# A helical minibinder against a FimD/PapC C-terminal domain

A tyrosine stands on a strand of the target, offering a binder an aromatic ring, a hydroxyl and an accessible backbone. It belongs to a FimD/PapC C-terminal domain-containing protein from Enterobacter agglomerans. All structures and binding effects described here come from prediction, not from laboratory measurement.

Target sequence: MPTAGAIIPVKFKIRVGAKAIITLLQPDSTKVPFGSVVRISSDSGNEGIVDNDGKVYMSGLPPEGNLTVIGKTQSLKCPYHLIKNDEAHGLNFFTAKCK

Starting minibinder: SEERKELGLELYHIALNEFRSQYRRFGLRPTEKDMKKFMRLMKEATGKKHISDWDMEDLERVREGFRKAVAEGKFNIPAAALAAQ

In silico complex, binder last:
């Protein structure tokens, strides 16, 4: 039990960064498959799942970096760079082509 | 409006990510069949044809519908782990 007078940090994850719905394309320009897991490469605990339209929701995105797509048969690296006006506090929409 | 449609799309994807996270807790991945089943559950729980029409109440309906479905053994997630919460 915590003792009186001690400050016990509240354990929760605060993600600083942009939120976006991202269309993910494979190297052949087709959409990444339904059900693929996507992670921010610099923050492996930050994951989303690809819907039936090749789109994934991610939050806590740095202004630039890489996403990692983990499918059943392959793993892809998807570089991205948010344009300055896309870093607004609202929801961003962009396409990232994976390699 | 465009802002309304963006909210609905965001809430829909939050539901998908939460669904995925329940599998991750147990080192599991949803199958394509599980994904499709969850897509059907979302339509049934909200009663809406278009995800752009979702609001916060719809997300809550999906959360409750999923919790009940897992408790009934309709997804490959341990029901006992949900009951412990």
């Amino acid at each position: 039990m915590p003792t009186a007078g001690a400050i016990i940090p509240v354990k929760f994850k605060i993600r600083v960064g942009a939120k976006a719905i991202i269309t993910l394309l494979q190297p052949d320009s087709t959409k990444v498959p339904f059900g693929s897991v996507v992670r921010i490469s610099s923050d492996s605990g930050n994951e989303g799942i690809v819907d039936n339209d090749g789109k994934v929701y991610m939050s806590g995105l740095p202004p630039e970096g890489n996403l990692t797509v983990i499918g059943k048969t392959q793993s892809l690296k998807c570089p991205y760079h948010l344009i300055k006006n896309d870093e607004a506090h609202g929801l961003n929409f962009f396409t990232a082509k994976c390699k | 409006s465009e802002e309304r449609k963006e909210l609905g799309l965001e809430l829909y994807h939050i539901a998908l990510n939460e669904f995925r996270s329940q599998y991750r807790r147990f080192g599991l991945r949803p199958t394509e069949k599980d994904m499709k089943k969850f897509m059907r559950l979302m339509k049934e729980a909200t009663g809406k044809k278009h995800i752009s029409d979702w609001d916060m109440e719809d997300l809550e309906r999906v959360r409750e519908g999923f919790r009940k479905a897992v408790a009934e053994g309709k997804f490959n997630i341990p029901a006992a782990a949900l009951a412990a919460q």

That tyrosine is the target's Tyr57. The binder's helix 1 runs past it, from the target's Phe93 to its Glu47, while helix 2 lies against the target's Phe34. Every edit is made in the binder, and each design is compared with the current lead, initially the starting sequence.

## Helix 4 and the start of helix 1

Problem: What does A83V do in helix 4?

Solution: It is predicted to be harmless. Neither alanine nor the bulkier valine keeps contact with the target, and the edit is not retained.

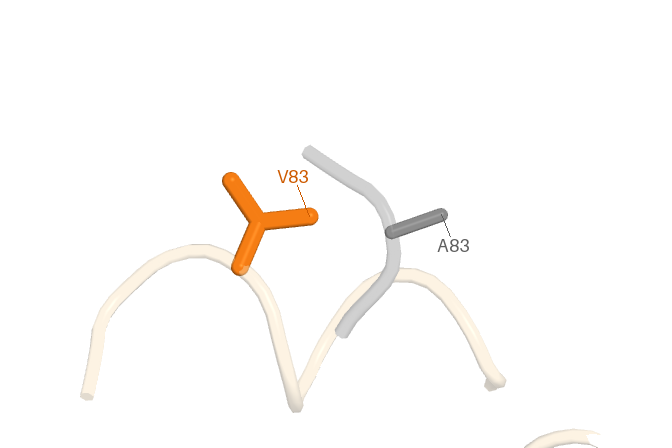
A83V, with no target residue near enough to draw; close-ups show old side chains in gray, new ones in orange and target residues in blue. In every panel, a dashed line is a polar contact in that particular model; the text counts only contacts that most of the models share.

Problem: How do E6K and Y12S fare together in helix 1?

Solution: Computed binding goes down sharply. Lys6 rests on the target's Phe93 as glutamate did, but Ser12 loses tyrosine's light touch on the target's Asp51 and Asn52. The binder's Leu9, Asn17 and Glu32 also lose packing. Either edit could be responsible.

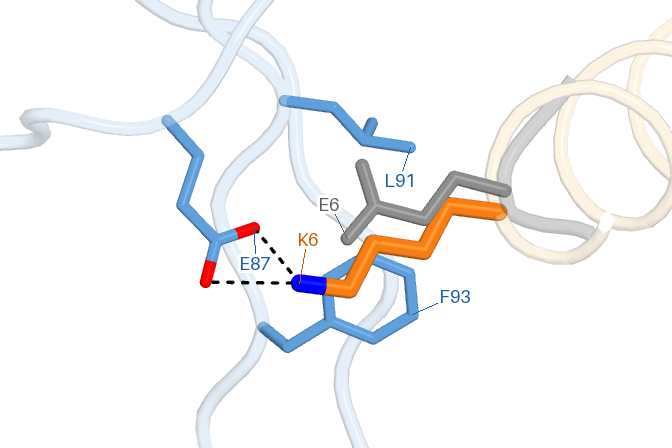
E6K beside the target's Glu87, Leu91 and Phe93.

Problem: What if E6D is paired with L9F?

Solution: The predicted loss is large, and the binder can no longer be placed reliably. Glu6 and Leu9 both lay against the target's Phe93, with Leu9 also reaching its Ile21. Aspartate may be too short or phenylalanine too bulky; the pair cannot tell us which.

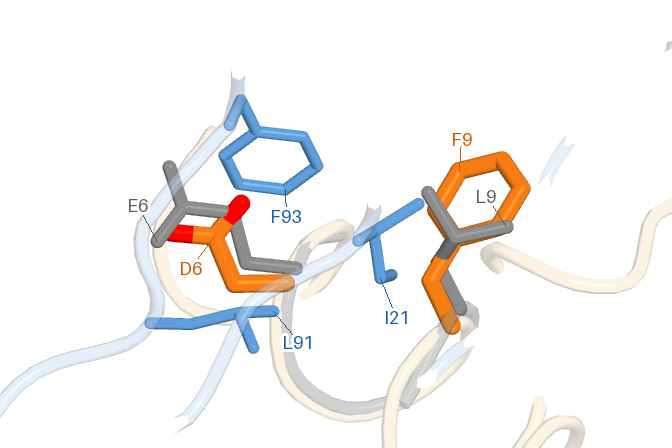
L9F and E6D, overlaid on the earlier pose, near the target's Ile21, Leu91 and Phe93.

## Helix 1 along the target's strands

Problem: What follows from R24S, farther along the helix?

Solution: It is predicted to diminish binding. Arg24 forms a salt bridge with the target's Glu47 and a hydrogen bond to the backbone of its Gly45. Serine keeps neither, presumably because it is short and uncharged.

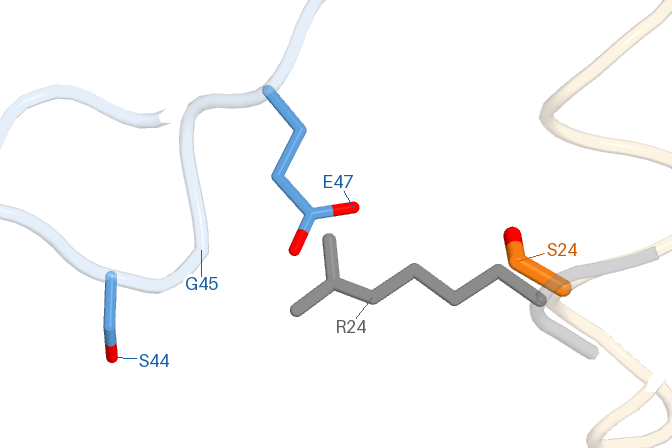
R24S near the target's Ser44, Gly45 and Glu47.

Problem: How does the pair N17Q and R24K compare?

Solution: This design is predicted to bind worse. Asn17 touches the target's Gly48 and hydrogen-bonds to the backbone of its Ile49 and Tyr57, whereas the longer glutamine engages only Tyr57. Lys24 keeps the salt bridge but drops the bond to Gly45. With both changed, blame stays unassigned.

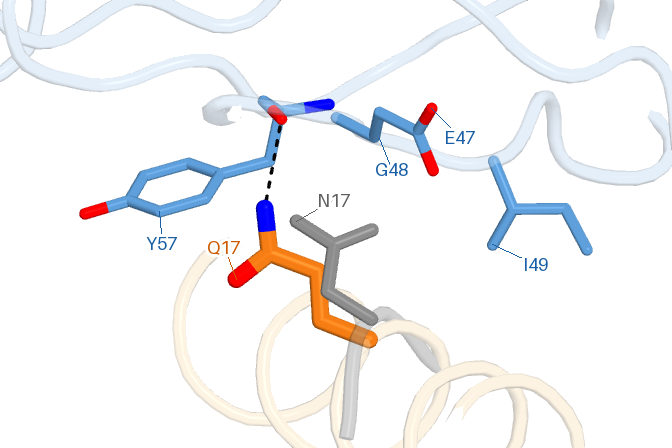
N17Q among the target's Glu47, Gly48, Ile49 and Tyr57.

Problem: What does E6A do by itself?

Solution: Computed binding holds about level. Alanine still meets the target's Phe93, suggesting that this contact needs neither a charge nor a long side chain. The current lead keeps Glu6.

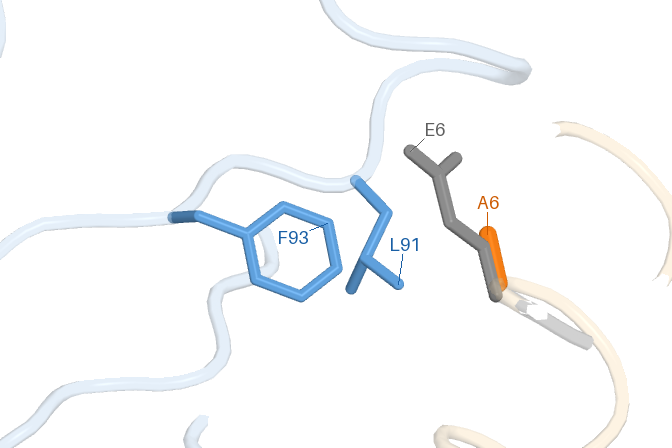
E6A beside the target's Leu91 and Phe93.

Problem: What happens with E10Q and R20K together?

Solution: They are predicted to be very harmful, leaving the binder's position uncertain. Glu10 formed a salt bridge with the target's Lys19 and a hydrogen bond with its Tyr57. Arg20 paired with the target's Glu47 while lying across Val37 and Ile49. Glutamine removes a charge and lysine removes the flat guanidinium group; either could matter.

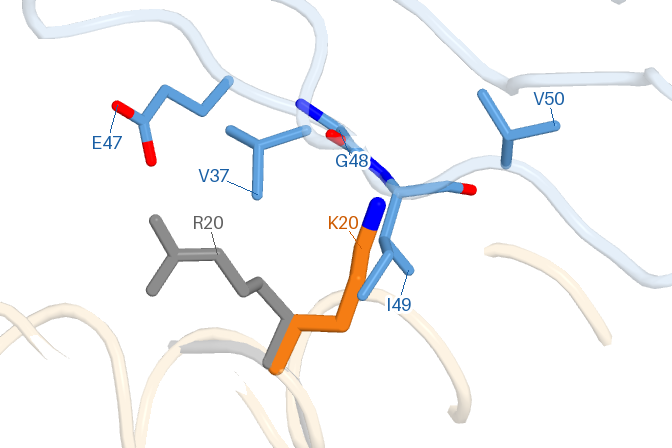
R20K, overlaid on the earlier pose, near the target's Val37, Glu47 and Ile49.

## Helix 2 and the polar side chains of helix 1

Problem: How does M35Y fare in helix 2?

Solution: Computed binding goes down steeply. Tyrosine meets the same target residues as methionine, Phe34, Gly35 and Ile49, so the contacts do not explain the drop. A rigid ring may fit less well than a flexible chain.

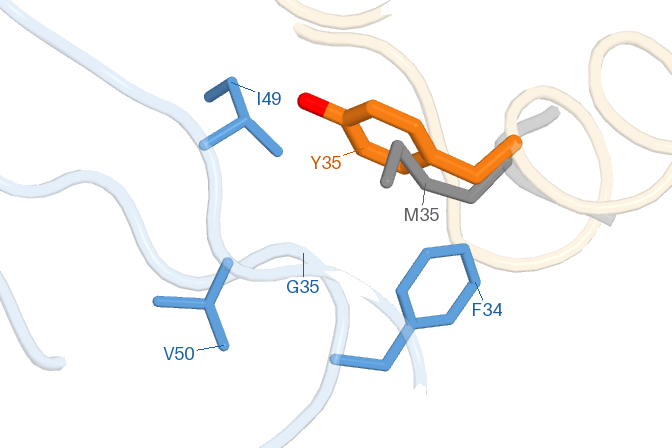
M35Y against the target's Phe34, Gly35 and Ile49.

Problem: What comes of combining R24L in helix 1 with E32R in helix 2?

Solution: The design is predicted to bind far worse. Leu24 cannot form a salt bridge and only grazes the target's Glu47. Arg32 just brushes the target's Phe34, where glutamate sat snugly. The lost salt bridge echoes R24S, though E32R may share the cost.

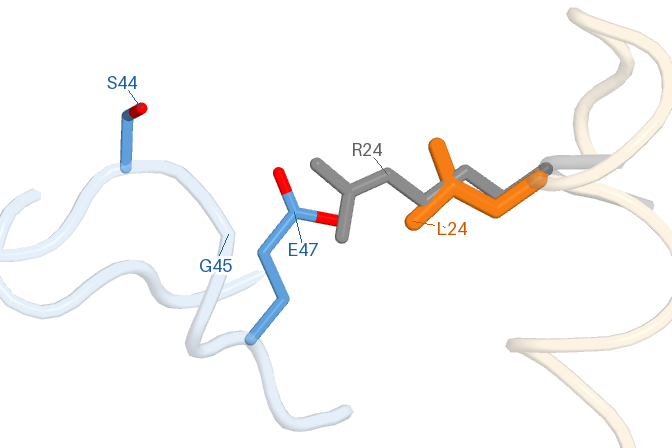
R24L near the target's Ser44, Gly45 and Glu47.

Problem: What is the effect of E10H alone?

Solution: It brings a large predicted loss, with no dependable placement of the binder. Glu10 fitted among the target's Lys19, Tyr57 and Leu91. Histidine, like glutamine earlier, lacks a negative charge, which suggests that the salt bridge to Lys19 helps seat the helix.

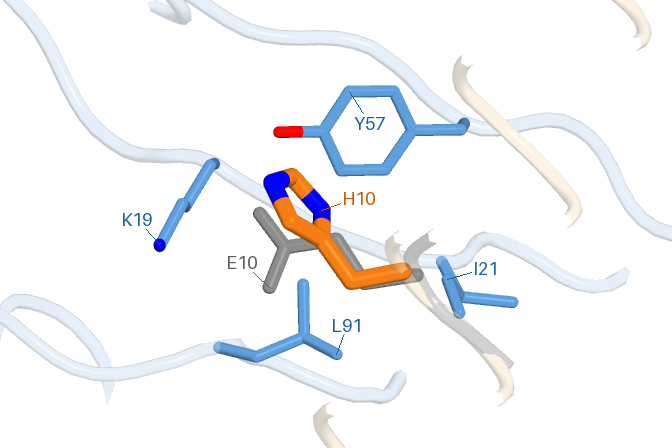
E10H, overlaid on the earlier pose, among the target's Lys19, Ile21, Tyr57 and Leu91.

Problem: What about H13W with R24K?

Solution: The pair is predicted to diminish binding greatly, and no trustworthy pose emerges. His13 nestled among the target's Ile21, Lys55, Val56 and Tyr57 and hydrogen-bonded to its Asp51. Tryptophan may overfill that space, although the shortening of Arg24, beside the target's Glu47, prevents a firm verdict.

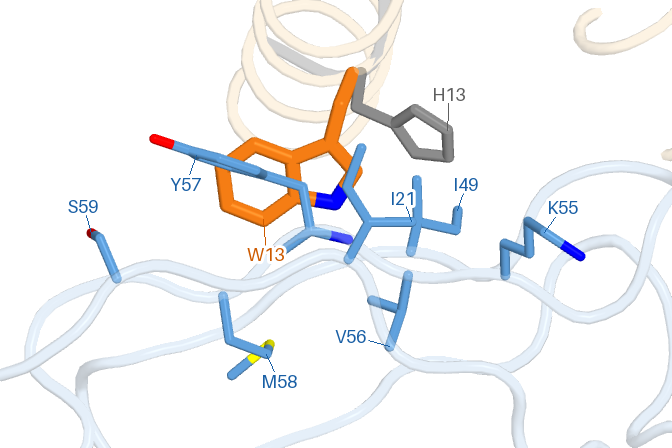
H13W, overlaid on the earlier pose, near the target's Ile21, Lys55, Val56 and Tyr57.

Problem: And if R24K is paired with E2K, at the start of helix 1?

Solution: Computed binding goes up, and this design becomes the current lead, carrying both edits. Position 2 has no lasting target contact before or after. Lys24 keeps the salt bridge to the target's Glu47 without the bond to Gly45, and the binder's Tyr12 settles against the target's Asp51.

The contacts do not clearly explain the gain, and neither edit can claim it alone. Still, Lys24 is tolerated here, which casts suspicion on its earlier partners, N17Q and H13W.

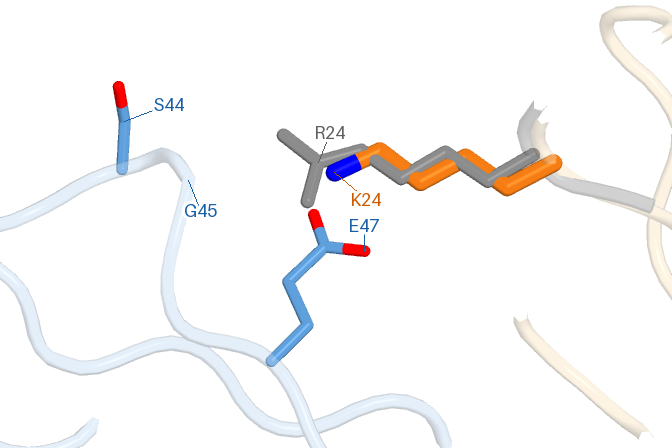
R24K near the target's Ser44, Gly45 and Glu47.

Problem: What does M35G do to the current lead?

Solution: It is predicted to be very harmful. Glycine gives up methionine's packing against the target's Gly35 and Ile49, hardly reaches Phe34, and may also loosen the helix. Taken with M35Y, this suggests a need for a flexible, medium-sized hydrophobic side chain.

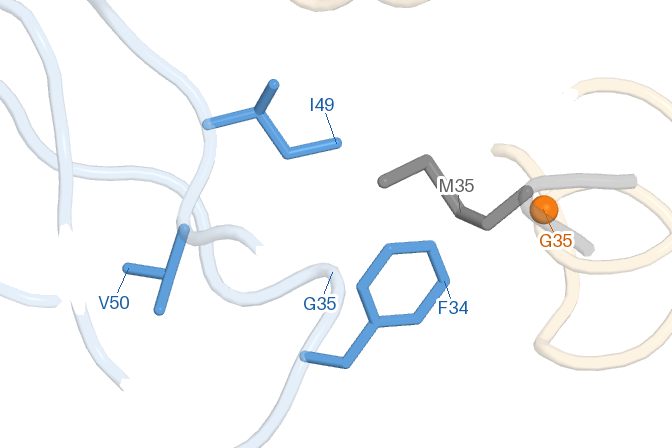
M35G near the target's Phe34, Gly35 and Ile49.

Problem: How does K24M fare?

Solution: Computed binding goes down a long way. Methionine approaches lysine's length but has no charge: the salt bridge to the target's Glu47 disappears and the binder shifts. Together with serine and leucine, it points to positive charge as the requirement here.

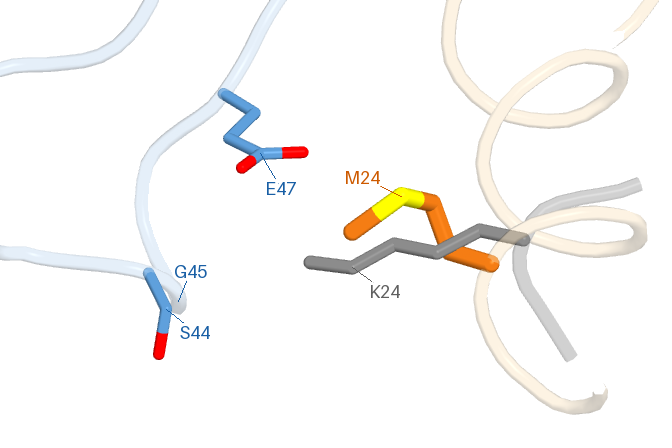
K24M near the target's Ser44, Gly45 and Glu47.

## The Ile49 and Phe34 surfaces, and helix 4

Problem: What does R20Y do in helix 1?

Solution: It is predicted to boost binding and joins the current lead. Tyrosine trades arginine's salt bridge with the target's Glu47 for a hydrogen bond and packing, while still covering the target's Val37 and Ile49. Its ring probably suits those nonpolar residues, and Lys24 remains to pair with Glu47.

The binder's Lys24 also gains a hydrogen bond to the target's Gly45 backbone, and the binder's Pro30 and Met39 now meet the target's Ile49 and Phe34, respectively.

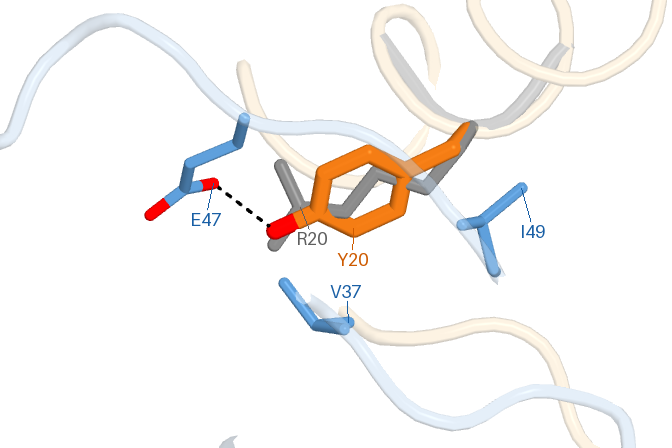
R20Y beside the target's Val37, Glu47 and Ile49.

Problem: What is the effect of A81E in helix 4?

Solution: There is essentially no predicted change. Neither residue engages the target, so the added charge has no evident partner there. Ala81 stays.

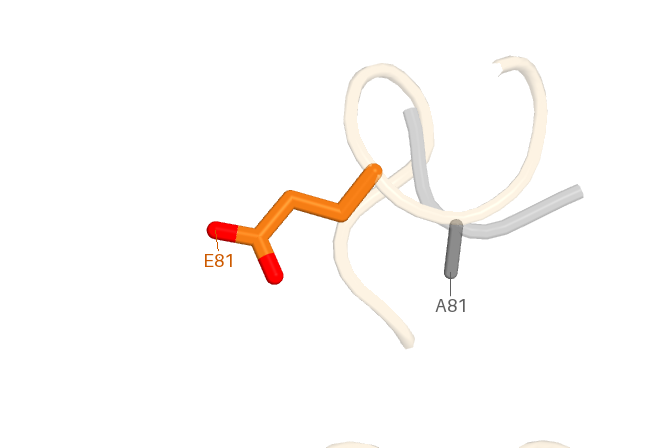
A81E, with no target residue near enough to draw.

Problem: What does K36N do in helix 2?

Solution: It is predicted to be harmless. Lysine lies against the target's Phe34 and the shorter asparagine only skims it, so that contact seems dispensable. The current lead keeps Lys36.

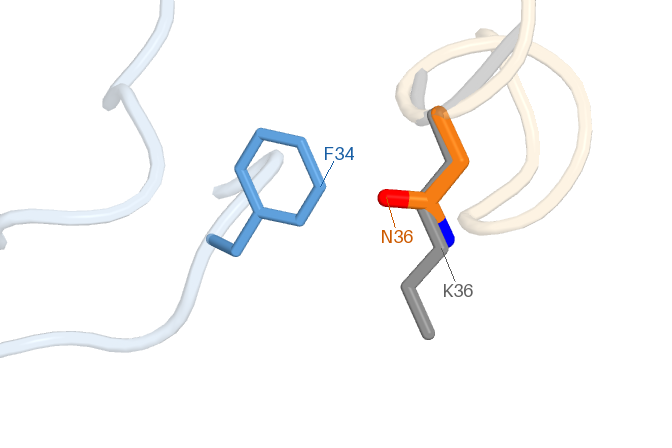
K36N beside the target's Phe34.

## The whole interface

The best design carries E2K, R20Y and R24K. It has a confidently modelled interface and is predicted to bind better than the start.

Final sequence: SKERKELGLELYHIALNEFYSQYKRFGLRPTEKDMKKFMRLMKEATGKKHISDWDMEDLERVREGFRKAVAEGKFNIPAAALAAQ

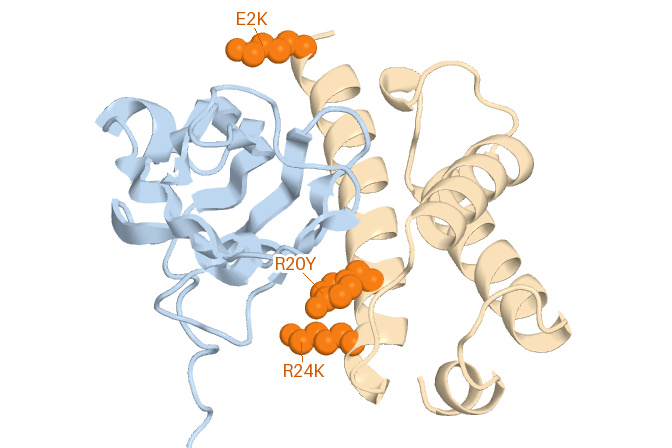
The final complex, with the target in pale blue, the binder in pale orange and side chains that differ from the start as orange spheres.

Along helix 1, the predictions favor glutamate at binder position 10, facing the target's Lys19 and Tyr57, and a positive side chain at 24, facing the target's Glu47. At 20 they prefer tyrosine to arginine, spanning the target's Val37, Ile49 and Glu47. They also support keeping His13 near the target's Asp51, Asn17 against its strand backbone and Leu9 by its Phe93, though these were changed only alongside other edits.

In helix 2, they favor methionine at 35 over the target's Phe34, Gly35 and Ile49. Alanine at 6, asparagine at 36 and the helix 4 edits make little computed difference. The changes to avoid are removing the charge at 10 or 24, putting tyrosine or glycine at 35 and, less certainly, enlarging the side chains at 9, 13 or 17.